# Fitting an antibody to a YolD-like protein

How does a binder grip a surface where greasy and charged side chains lie side by side? Covering hydrophobic groups releases water, but burying a charge is costly unless something pairs with it. A YolD-like family protein from Bacillus poses this problem, mixing both kinds of residue across its helices, strands and loops.

Target sequence: MKFILPEHNEALRQLHLAKKIERLVLSPEQLEEFEYTIATAMSEDLALNFDLFDNRFVREITGKVGYVDHLRKEFKVKDDRGDTNFIRFADILNVKTP

Starting antibody Fv: VH: QVQLKQSDAELVKPGASVKISCKASGYPSHIYPTHWVKQKPEQGLDWIGYIDVMNGQIKYNEKFKDKVTLTADKSSSTASMHLNSLTSEDSAVYFCKRDLVFRLYWGQGTTLTVSS VL: DILMTQSHKFMSTSVGDRVSITCKASQDVGLEIAWYQQKPGRSPKVLIYSYLIRATGVPDRFTGSGSGTDFTLTISNVQSEDLTDYFCQQSYHYPQTFGVGTKLELK

Modelled complex:
């Protein structure tokens, strides 16, 4: 286990900002496809498979969007195990139908 | 592709009311809230409020709460803004817009002119 | 309400130059800044959203940067069609608020 020192607070802030840099590799066409996929699945009450940026790693969640928080810019998703997950729009790297 | 098409320009007399509409196409229209924005020349843009059919929410900027009523009709994919008791200060271009997950879309604008 | 300040109402430039337009928020707005271009009589065109993500079809000479309260739109290799109005918007707090704009003019 590594200790967190006070000077690491700036490093953690810079890592958070790097998530936005990572999303610059997604093409505009991919983002439009993701947008359509999300809207369609929500309208038809279908599950989605999300690939999410999680601190340098890709994390996968499959479930239905139950609520959209437009202020916080996040989805509330109940996964296939019954657990509730909060997915920030900014963390989405990929989305598709299962 | 998402498109937001607004109703035609309006010329109205002081004291009247008007409805400005915004029809969405390209996605299921009820998924995302419709926002409204007022633009007067040389005065910048003011956010009026939004209507969110999916979550059943309406929020107004306090500046406009007594002037504006927002409605939406899911079956026609149309959001509407009703302005009451019009004065010359209400003359402006009014836009609808949508903030999606990855995109922002604006309508073409509706010019409202309030003239005696 | 969150005040969005663009310090220059007008900026003069030449075709081929590099120009930076700044926007300062009165509070932290996270990463939820959009940049717009607007030509007279037209609706705003989204250039950048989430402070650094270029919208579809926007040339790569437009870039966004910044953090916290200080944000910048940079236009490299300015073209004649870029000589118009630019403004920022925060969508992190309600009411959403806009900068008053910066007009980019030919020197």
């Amino acid at each position: 286990m590594k200790f967190i020192l006070p000077e690491h607070n700036e490093a953690l802030r810079q890592l958070h900002l790097a998530k936005k840099i990572e999303r610059l590799v997604l093409s505009p066409e991919q983002l439009e496809e993701f947008e359509y996929t999300i809207a369609t699945a929500m309208s038809e009450d279908l599950a989605l498979n999300f690939d999410l940026f999680d601190n340098r790693f890709v994390r996968e969640i499959t479930g239905k969007v139950g609520y959209v928080d437009h202020l916080r810019k996040e989805f509330k998703v109940k996964d296939d195990r019954g657990d509730t997950n909060f997915i920030r729009f900014a963390d989405i790297l990929n989305v598709k139908t299962p | 592709q998402v498109q937001l098409k607004q109703s035609d320009a309006e010329l109205v007399k002081p004291g009247a009311s008007v409805k400005i509409s915004c029809k969405a196409s390209g996605y299921p229209s009820h998924i995302y809230p419709t926002h409204w924005v007022k633009q007067k020349p040389e005065q910048g843009l003011d956010w009026i409020g939004y209507i969110d059919v999916m979550n059943g929410q309406i929020k107004y900027n306090e500046k406009f709460k007594d002037k504006v009523t927002l409605t939406a009709d899911k079956s026609s994919s149309t959001a509407s803004m009703h302005l009451n008791s019009l004065t010359s200060e209400d003359s402006a271009v009014y836009f609808c817009k949508r903030d999606l997950v990855f995109r922002l879309y604006w309508g073409q604008g509706t010019t409202l002119t309030v003239s005696s | 309400d969150i005040l969005m300040t663009q310090s220059h109402k007008f900026m003069s430039t030449s075709v081929g130059d590099r120009v930076s337009i700044t926007c300062k928020a009165s509070q932290d707005v996270g990463l939820e800044i959009a940049w717009y271009q607007q030509k007279p009589g037209r609706s705003p065109k989204v250039l950048i959203y989430s402070y650094l993500i270029r919208a579809t079809g926007v040339p790569d000479r437009f870039t966004g940067s910044g953090s916290g309260t200080d944000f910048t739109l940079t236009i490299s290799n300015v073209q004649s069609e870029d000589l118009t109005d630019y403004f920022c918007q925060q969508s992190y707090h309600y009411p959403q608020t806009f900068g008053v704009g910066t007009k980019l003019e030919l020197k």

Every structure and outcome here comes from computation, not from an assay. The prefixes H: and L: mark the antibody's heavy and light chains, each numbered sequentially, and unprefixed residues belong to the target. Each candidate is built on the running best, initially the starting Fv, and compared with it.

## The light chain and the heavy-chain rim

Is the predicted binding of L:L31→F/L:Y51→T stronger or weaker? Neither; it is about equal. In CDR-L1, the phenylalanine reaches H16 and L17 on a target helix, where the leucine has no steady partner. Neither residue at L:51, in CDR-L2, holds a contact, and L:S91 loses its backbone hydrogen bond to K73. The extra packing brings no net gain, and the edits are dropped.

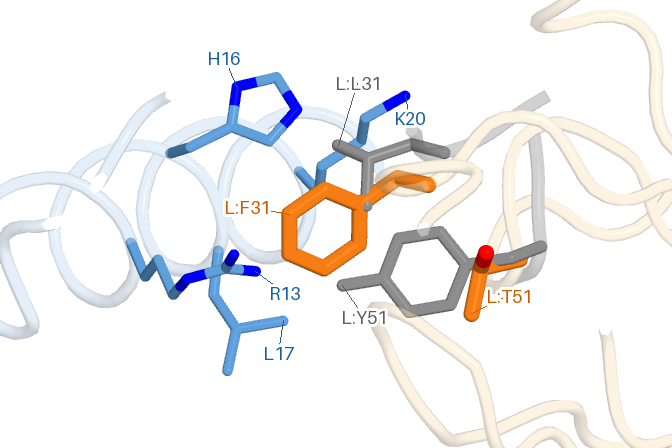
The edits L:L31→F/L:Y51→T near R13, H16, L17 and K20, with old side chains gray, new ones orange and target residues blue. The close-ups each come from a single predicted structure, whose polar contacts are dashed; the text counts only contacts that most of the models share.

With H:Y32→V/L:Y51→L/L:Y92→P, would you expect a stronger or weaker binder? Weaker, by prediction. H:Y32 in CDR-H1 hydrogen-bonds to E35 and lies against H70, whereas valine has no hydroxyl and only grazes H70. The light-chain positions contribute little before or after, though the L:S91 bond disappears again. Losing the tyrosine is a plausible cause, but it is not tested alone.

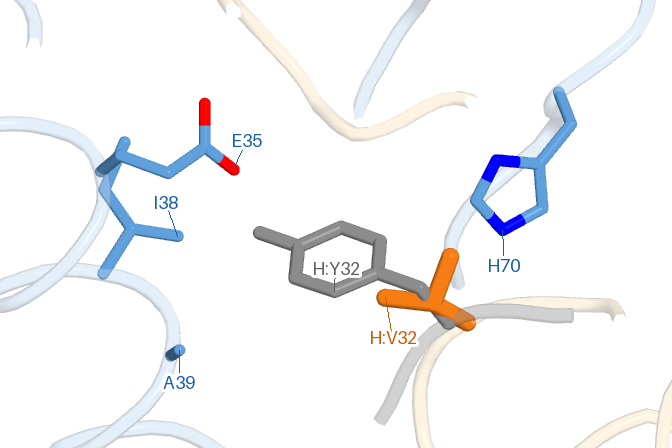
The edit H:Y32→V near E35, I38, A39 and H70.

Does H:N55→Q make the modelled association less stable? No, it becomes more stable, and this candidate is the new running best. Both amides in CDR-H2 rest on Y67 and hydrogen-bond to the V68 backbone, but glutamine also packs against V68. Its extra methylene probably suits the distance to this strand. Elsewhere, H:R103 and L:Y92 gain hydrogen bonds to the backbones of P28 and R72. The L:S91 bond is lost here too, so it appears dispensable.

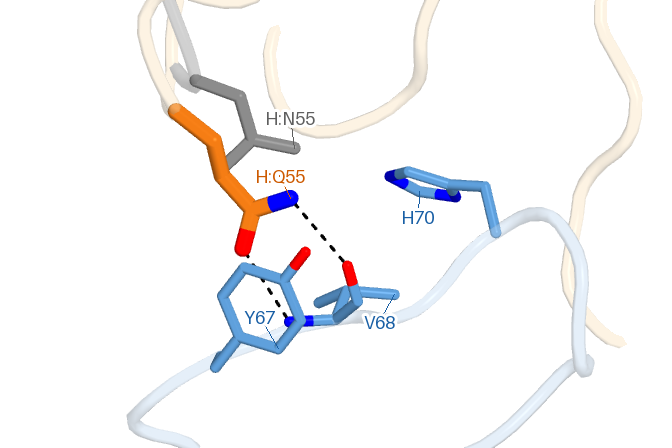
The edit H:N55→Q beside Y67, V68 and H70.

## CDR-H3 and its flanking loops

Which tag fits the prediction for H:R103→F/L:E32→Y: better, worse or tie? Better, and both edits are carried forward. In CDR-H3, arginine's salt bridge to E32 and hydrogen bonds to P28 and E35 give way to a ring lying across L31, E32 and E35. In CDR-L1, a glutamate that only brushes K73 becomes a tyrosine that packs on R72 and K73 and hydrogen-bonds to the R72 backbone. Charged side chains have nonpolar stems, and covering them may pay more than pairing their wet tips. The two edits share the credit.

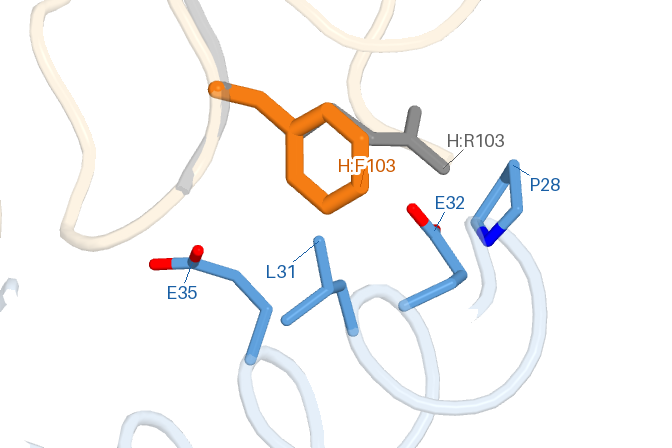
The edit H:R103→F near P28, L31, E32 and E35.

How does predicted affinity change with H:M54→F/L:Y92→N? It holds steady. Phenylalanine in CDR-H2 meets M42 just as methionine does, suggesting that either hydrophobe serves. In CDR-L3, tyrosine skims L71 and asparagine skims L71 and R72. H:V101 loses its packing on E35, and the running best stands.

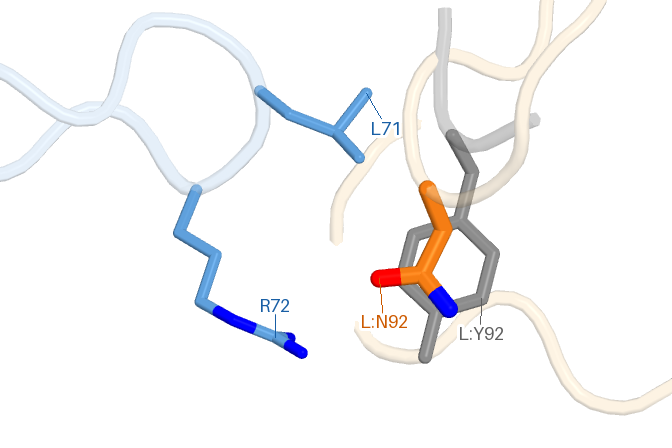
The edit L:Y92→N beside L71 and R72.

True or false: is H:Y27→R/H:F102→Y predicted to outperform the running best? False; it underperforms by a wide margin. In CDR-H1, arginine trades tyrosine's packing on E35 and Y36 for a hydrogen bond to Y36. In CDR-H3, the new tyrosine keeps phenylalanine's contacts with L31, F34 and E35 but loses I92, while neighbouring H:V101 leaves I38. A hydroxyl may fit poorly in this hydrophobic patch, though either edit could drive the drop.

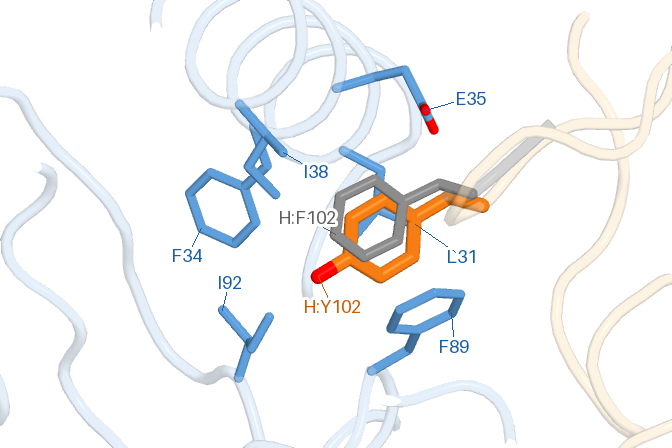
The edit H:F102→Y among L31, F34, E35, I38, F89 and I92.

Is H:Y27→H/L:Y32→L predicted to bind more strongly or more weakly? More weakly. The smaller histidine keeps Y36 but no longer covers E35, and H:P28 comes away from S43. Leucine gives up the light-chain tyrosine's hydrogen bond and its packing on R72 and K73, merely grazing L71. Both edits shrink the contact surface, so either may be responsible.

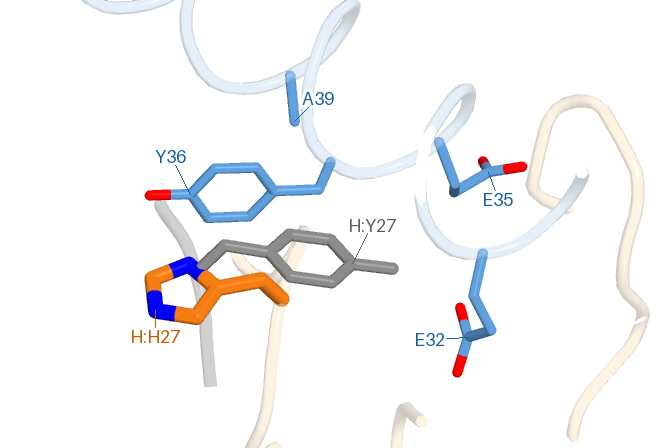
The edit H:Y27→H near E32, E35, Y36 and A39.

## Around the H70 loop

If H:D52→S is made, is the modelled binder stronger or weaker? Weaker. This CDR-H2 aspartate only brushes H70, serine has no lasting contact, and the antibody shifts on the target. So small a contact hardly explains the loss; aspartate may help shape its own loop or hold the docking angle.

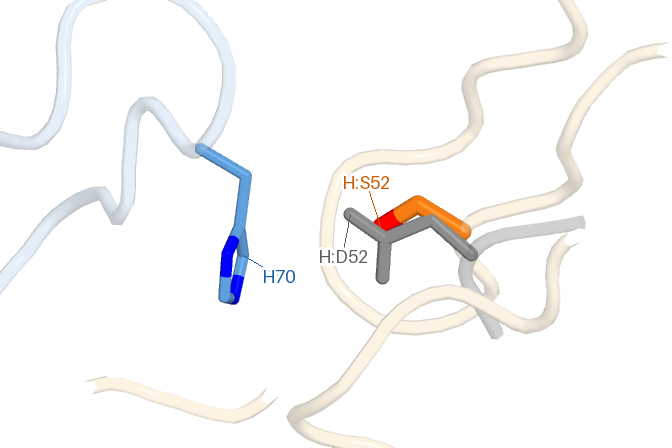
The edit H:D52→S near H70.

Does H:D52→T/H:F102→Y make the predicted association less stable? Yes, it does. Threonine skims H70 as aspartate does, yet the pose moves again. Tyrosine at H:102 once more misses I92, and H:V101 once more loses I38. New contacts from H:Q57 and H:K59 do not compensate. The result fits a preference for both original residues without separating their effects.

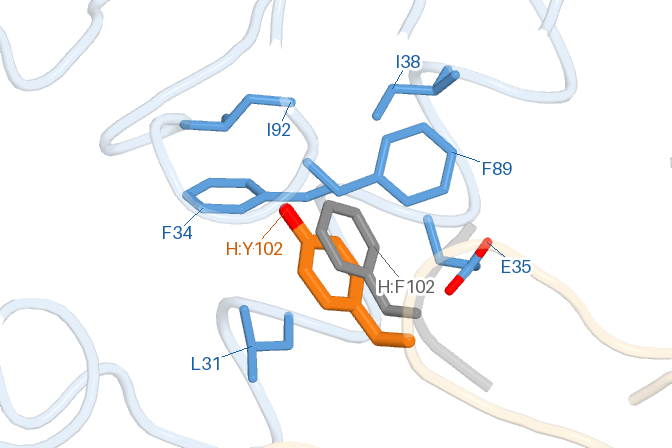
The edit H:F102→Y near L31, F34, E35, I38, F89 and I92.

Is H:P33→T/H:V101→I/L:Y92→N better, worse or a tie in the prediction? Worse. Threonine in CDR-H1 packs on H70 as proline does. Isoleucine in CDR-H3 keeps valine's backbone hydrogen bond to E35 and its packing on E35, I38, F75 and F89, while asparagine loses a faint touch on L71. The binder shifts, gaining some contacts but pulling H:Y27 off E35 and Y36 and H:P28 off A39. That movement may matter more than the small local changes.

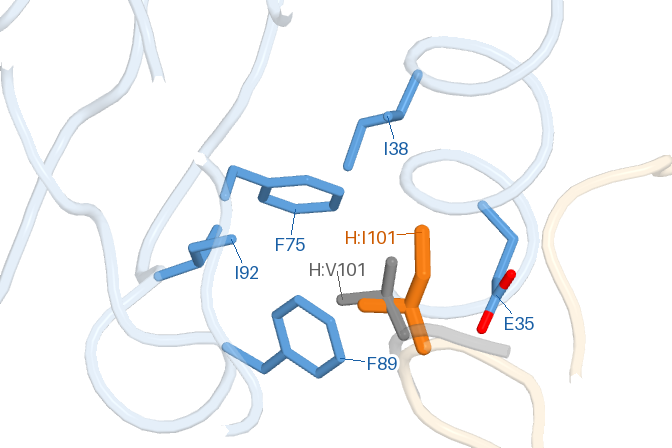
The edit H:V101→I among E35, I38, F75, F89 and I92.

What happens to predicted affinity with H:P33→I/H:V101→I/L:Q96→L? It rises, and all three edits enter the running best. The isoleucines keep their predecessors' partners: H70 for H:33, and E35, I38, F75 and F89 for H:101. Leucine in CDR-L3 just reaches L71, where glutamine has no steady contact. The pose shifts, with CDR-H1 giving up contacts to S43, H:I31 gaining V68 and H:Q57 hydrogen-bonding to Y67. Since H:V101→I also appears in the previous candidate, it cannot guarantee a gain. More hydrophobic neighbours around H70 and L71 may make the difference.

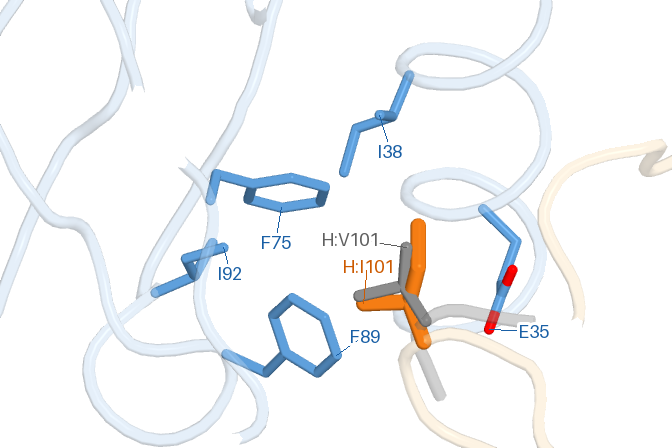
The edit H:V101→I beside E35, I38, F75, F89 and I92.

## CDR-L3 and the M42 edge

True or false: is L:Y92→N expected to outperform the running best? False; the two tie. In the current pose, tyrosine packs on R72 and hydrogen-bonds to it through the backbone. Asparagine keeps that bond and replaces the packing with another hydrogen bond, apparently an even trade. Tested alone here, the edit is neutral and is not kept.

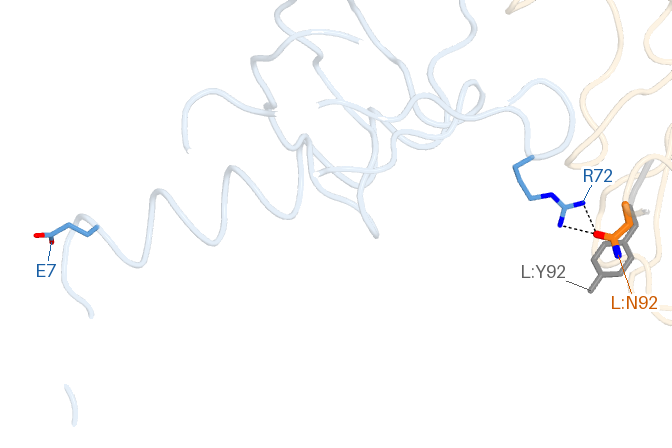
The edit L:Y92→N near E7 and R72.

Is computed binding stronger or weaker with H:I31→V/H:Y32→N/H:M54→F? Neither; it is about the same. Valine in CDR-H1 retains A39, M42 and V68 but loses I38, which H:F102 picks up. H:Y32 now only skims H70, with no bond to E35, so asparagine probably has little to lose there. Phenylalanine again replaces methionine against M42. The running best is unchanged.

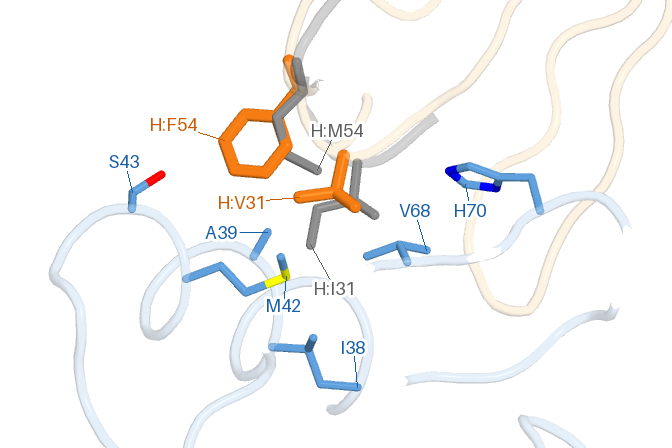
The edits H:I31→V/H:M54→F near I38, A39, M42, S43, V68 and H70.

Would you expect L:S91→L/L:Y92→N/L:Y94→L to give a stronger or weaker binder? Neither; the prediction is comparable to before. Leucine at L:91, like serine, only grazes the target loop. Asparagine hydrogen-bonds to R72 in place of tyrosine's packing and backbone bond, and leucine at L:94 loosens the contact with L71. Meanwhile H:Y50 reaches L71 and L:Y49 reaches K73, perhaps making up the difference. These CDR-L3 edits are left behind.

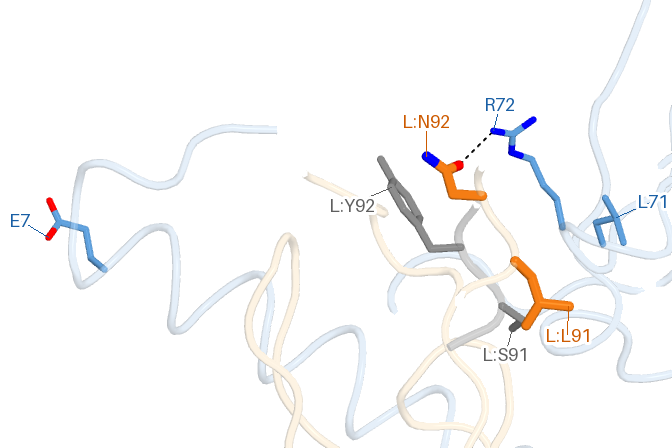
The edits L:Y92→N/L:S91→L near E7, L71 and R72.

## The Y67 strand and the light-chain periphery

Does H:Q55→N/H:F103→S/L:Y51→G make the modelled association less stable? Yes, far less. Asparagine loses glutamine's packing and hydrogen bond at V68 and hardly reaches Y67. Serine hydrogen-bonds to E35 but abandons the ring's coverage of L31, E32 and E35. Glycine removes a tyrosine that now rests on R88. New backbone hydrogen bonds to H70 do not rescue the candidate. Three smaller side chains probably surrender too much packing, though their shares are unknown.

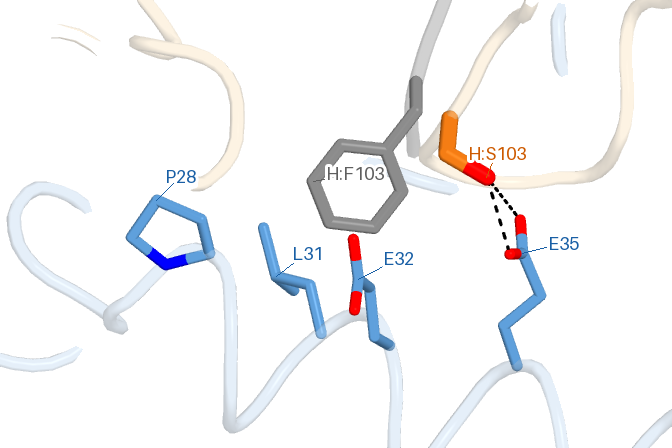
The edit H:F103→S near P28, L31, E32 and E35.

On this running best, is H:M54→F/L:Y92→N predicted to be better, worse or a tie? A tie, as it is on the earlier one. Phenylalanine takes over methionine's contact with M42, and asparagine keeps the backbone bond to R72 without tyrosine's packing. Added contacts from H:H30 to S43 and H:F102 to I38 bring no overall benefit, so neither edit is kept.

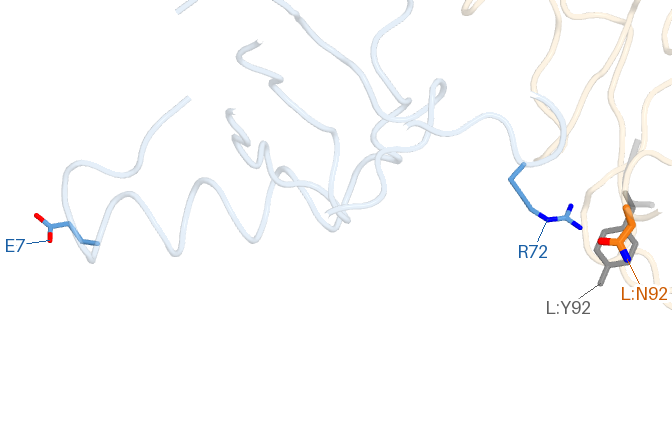
The edit L:Y92→N beside E7 and R72.

How does predicted affinity respond to L:I53→V? It stays level, as does the running best. Isoleucine in CDR-L2 rests on A90, while valine, one carbon smaller, only just reaches it. This small hydrophobic contact seems to contribute little.

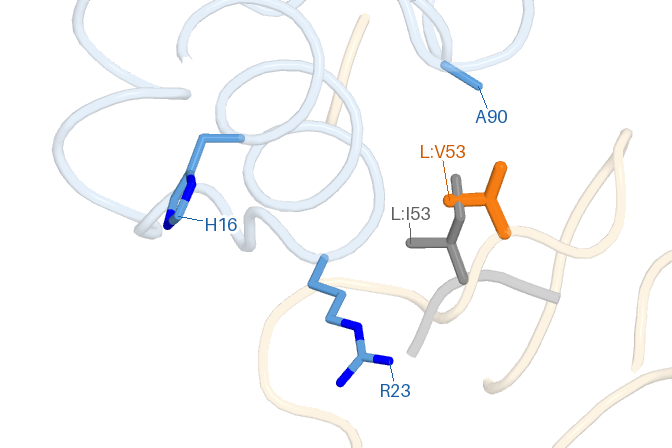
The edit L:I53→V near H16, R23 and A90.

True or false: is H:Q55→R predicted to outperform the running best? False; it underperforms. Arginine stays on Y67 but loses glutamine's packing and hydrogen bond at V68. H:Q57 also loses its bond to Y67, and H:F103 leaves E35. With asparagine shorter and arginine longer and charged, glutamine seems to offer the best combination of reach and chemistry among the three.

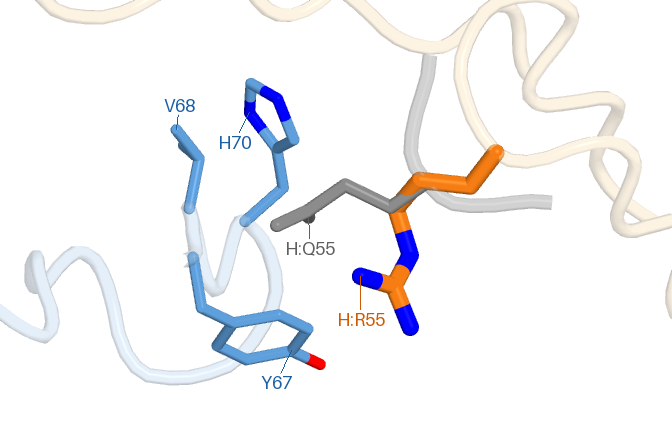
The edit H:Q55→R beside Y67, V68 and H70.

## What this target wants

The overall best carries H:P33→I/H:N55→Q/H:V101→I/H:R103→F/L:E32→Y/L:Q96→L. It has a confidently modelled interface and is predicted to bind far better than the starting Fv.

Final design: VH: QVQLKQSDAELVKPGASVKISCKASGYPSHIYITHWVKQKPEQGLDWIGYIDVMQGQIKYNEKFKDKVTLTADKSSSTASMHLNSLTSEDSAVYFCKRDLIFFLYWGQGTTLTVSS VL: DILMTQSHKFMSTSVGDRVSITCKASQDVGLYIAWYQQKPGRSPKVLIYSYLIRATGVPDRFTGSGSGTDFTLTISNVQSEDLTDYFCQQSYHYPLTFGVGTKLELK

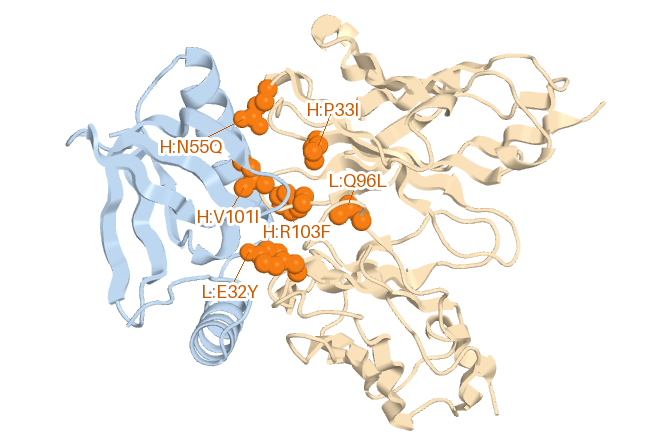
The final complex, with the target pale blue, the binder pale orange and side chains that differ from the start as orange spheres.

The predictions favor a hydrophobic CDR-H3 laid against the helix that carries E35. H:I101 packs on I38, F75 and F89, H:F102 covers L31, F34 and I92, and both hydrogen-bond to E35 through their backbones. H:F103 extends the cover over L31, E32 and E35.

Around that core, they favor glutamine at H:55 for the V68 backbone, and retaining aspartate at H:52 despite its slight contact. Isoleucine at H:33 against H70, tyrosine at L:32 against R72 and leucine at L:96 near L71 also belong to improved candidates, though none is tested alone. H:54, L:53 and L:92 tolerate the alternatives tried, with no predicted gain.

The predictions argue against serine at H:52 and arginine at H:55. Less directly, since other edits accompany them, they disfavor tyrosine at H:102, serine at H:103, leucine at L:32 and replacing H:Y27. Above all, they discourage giving up close packing for an extra hydrogen bond at the core of this interface.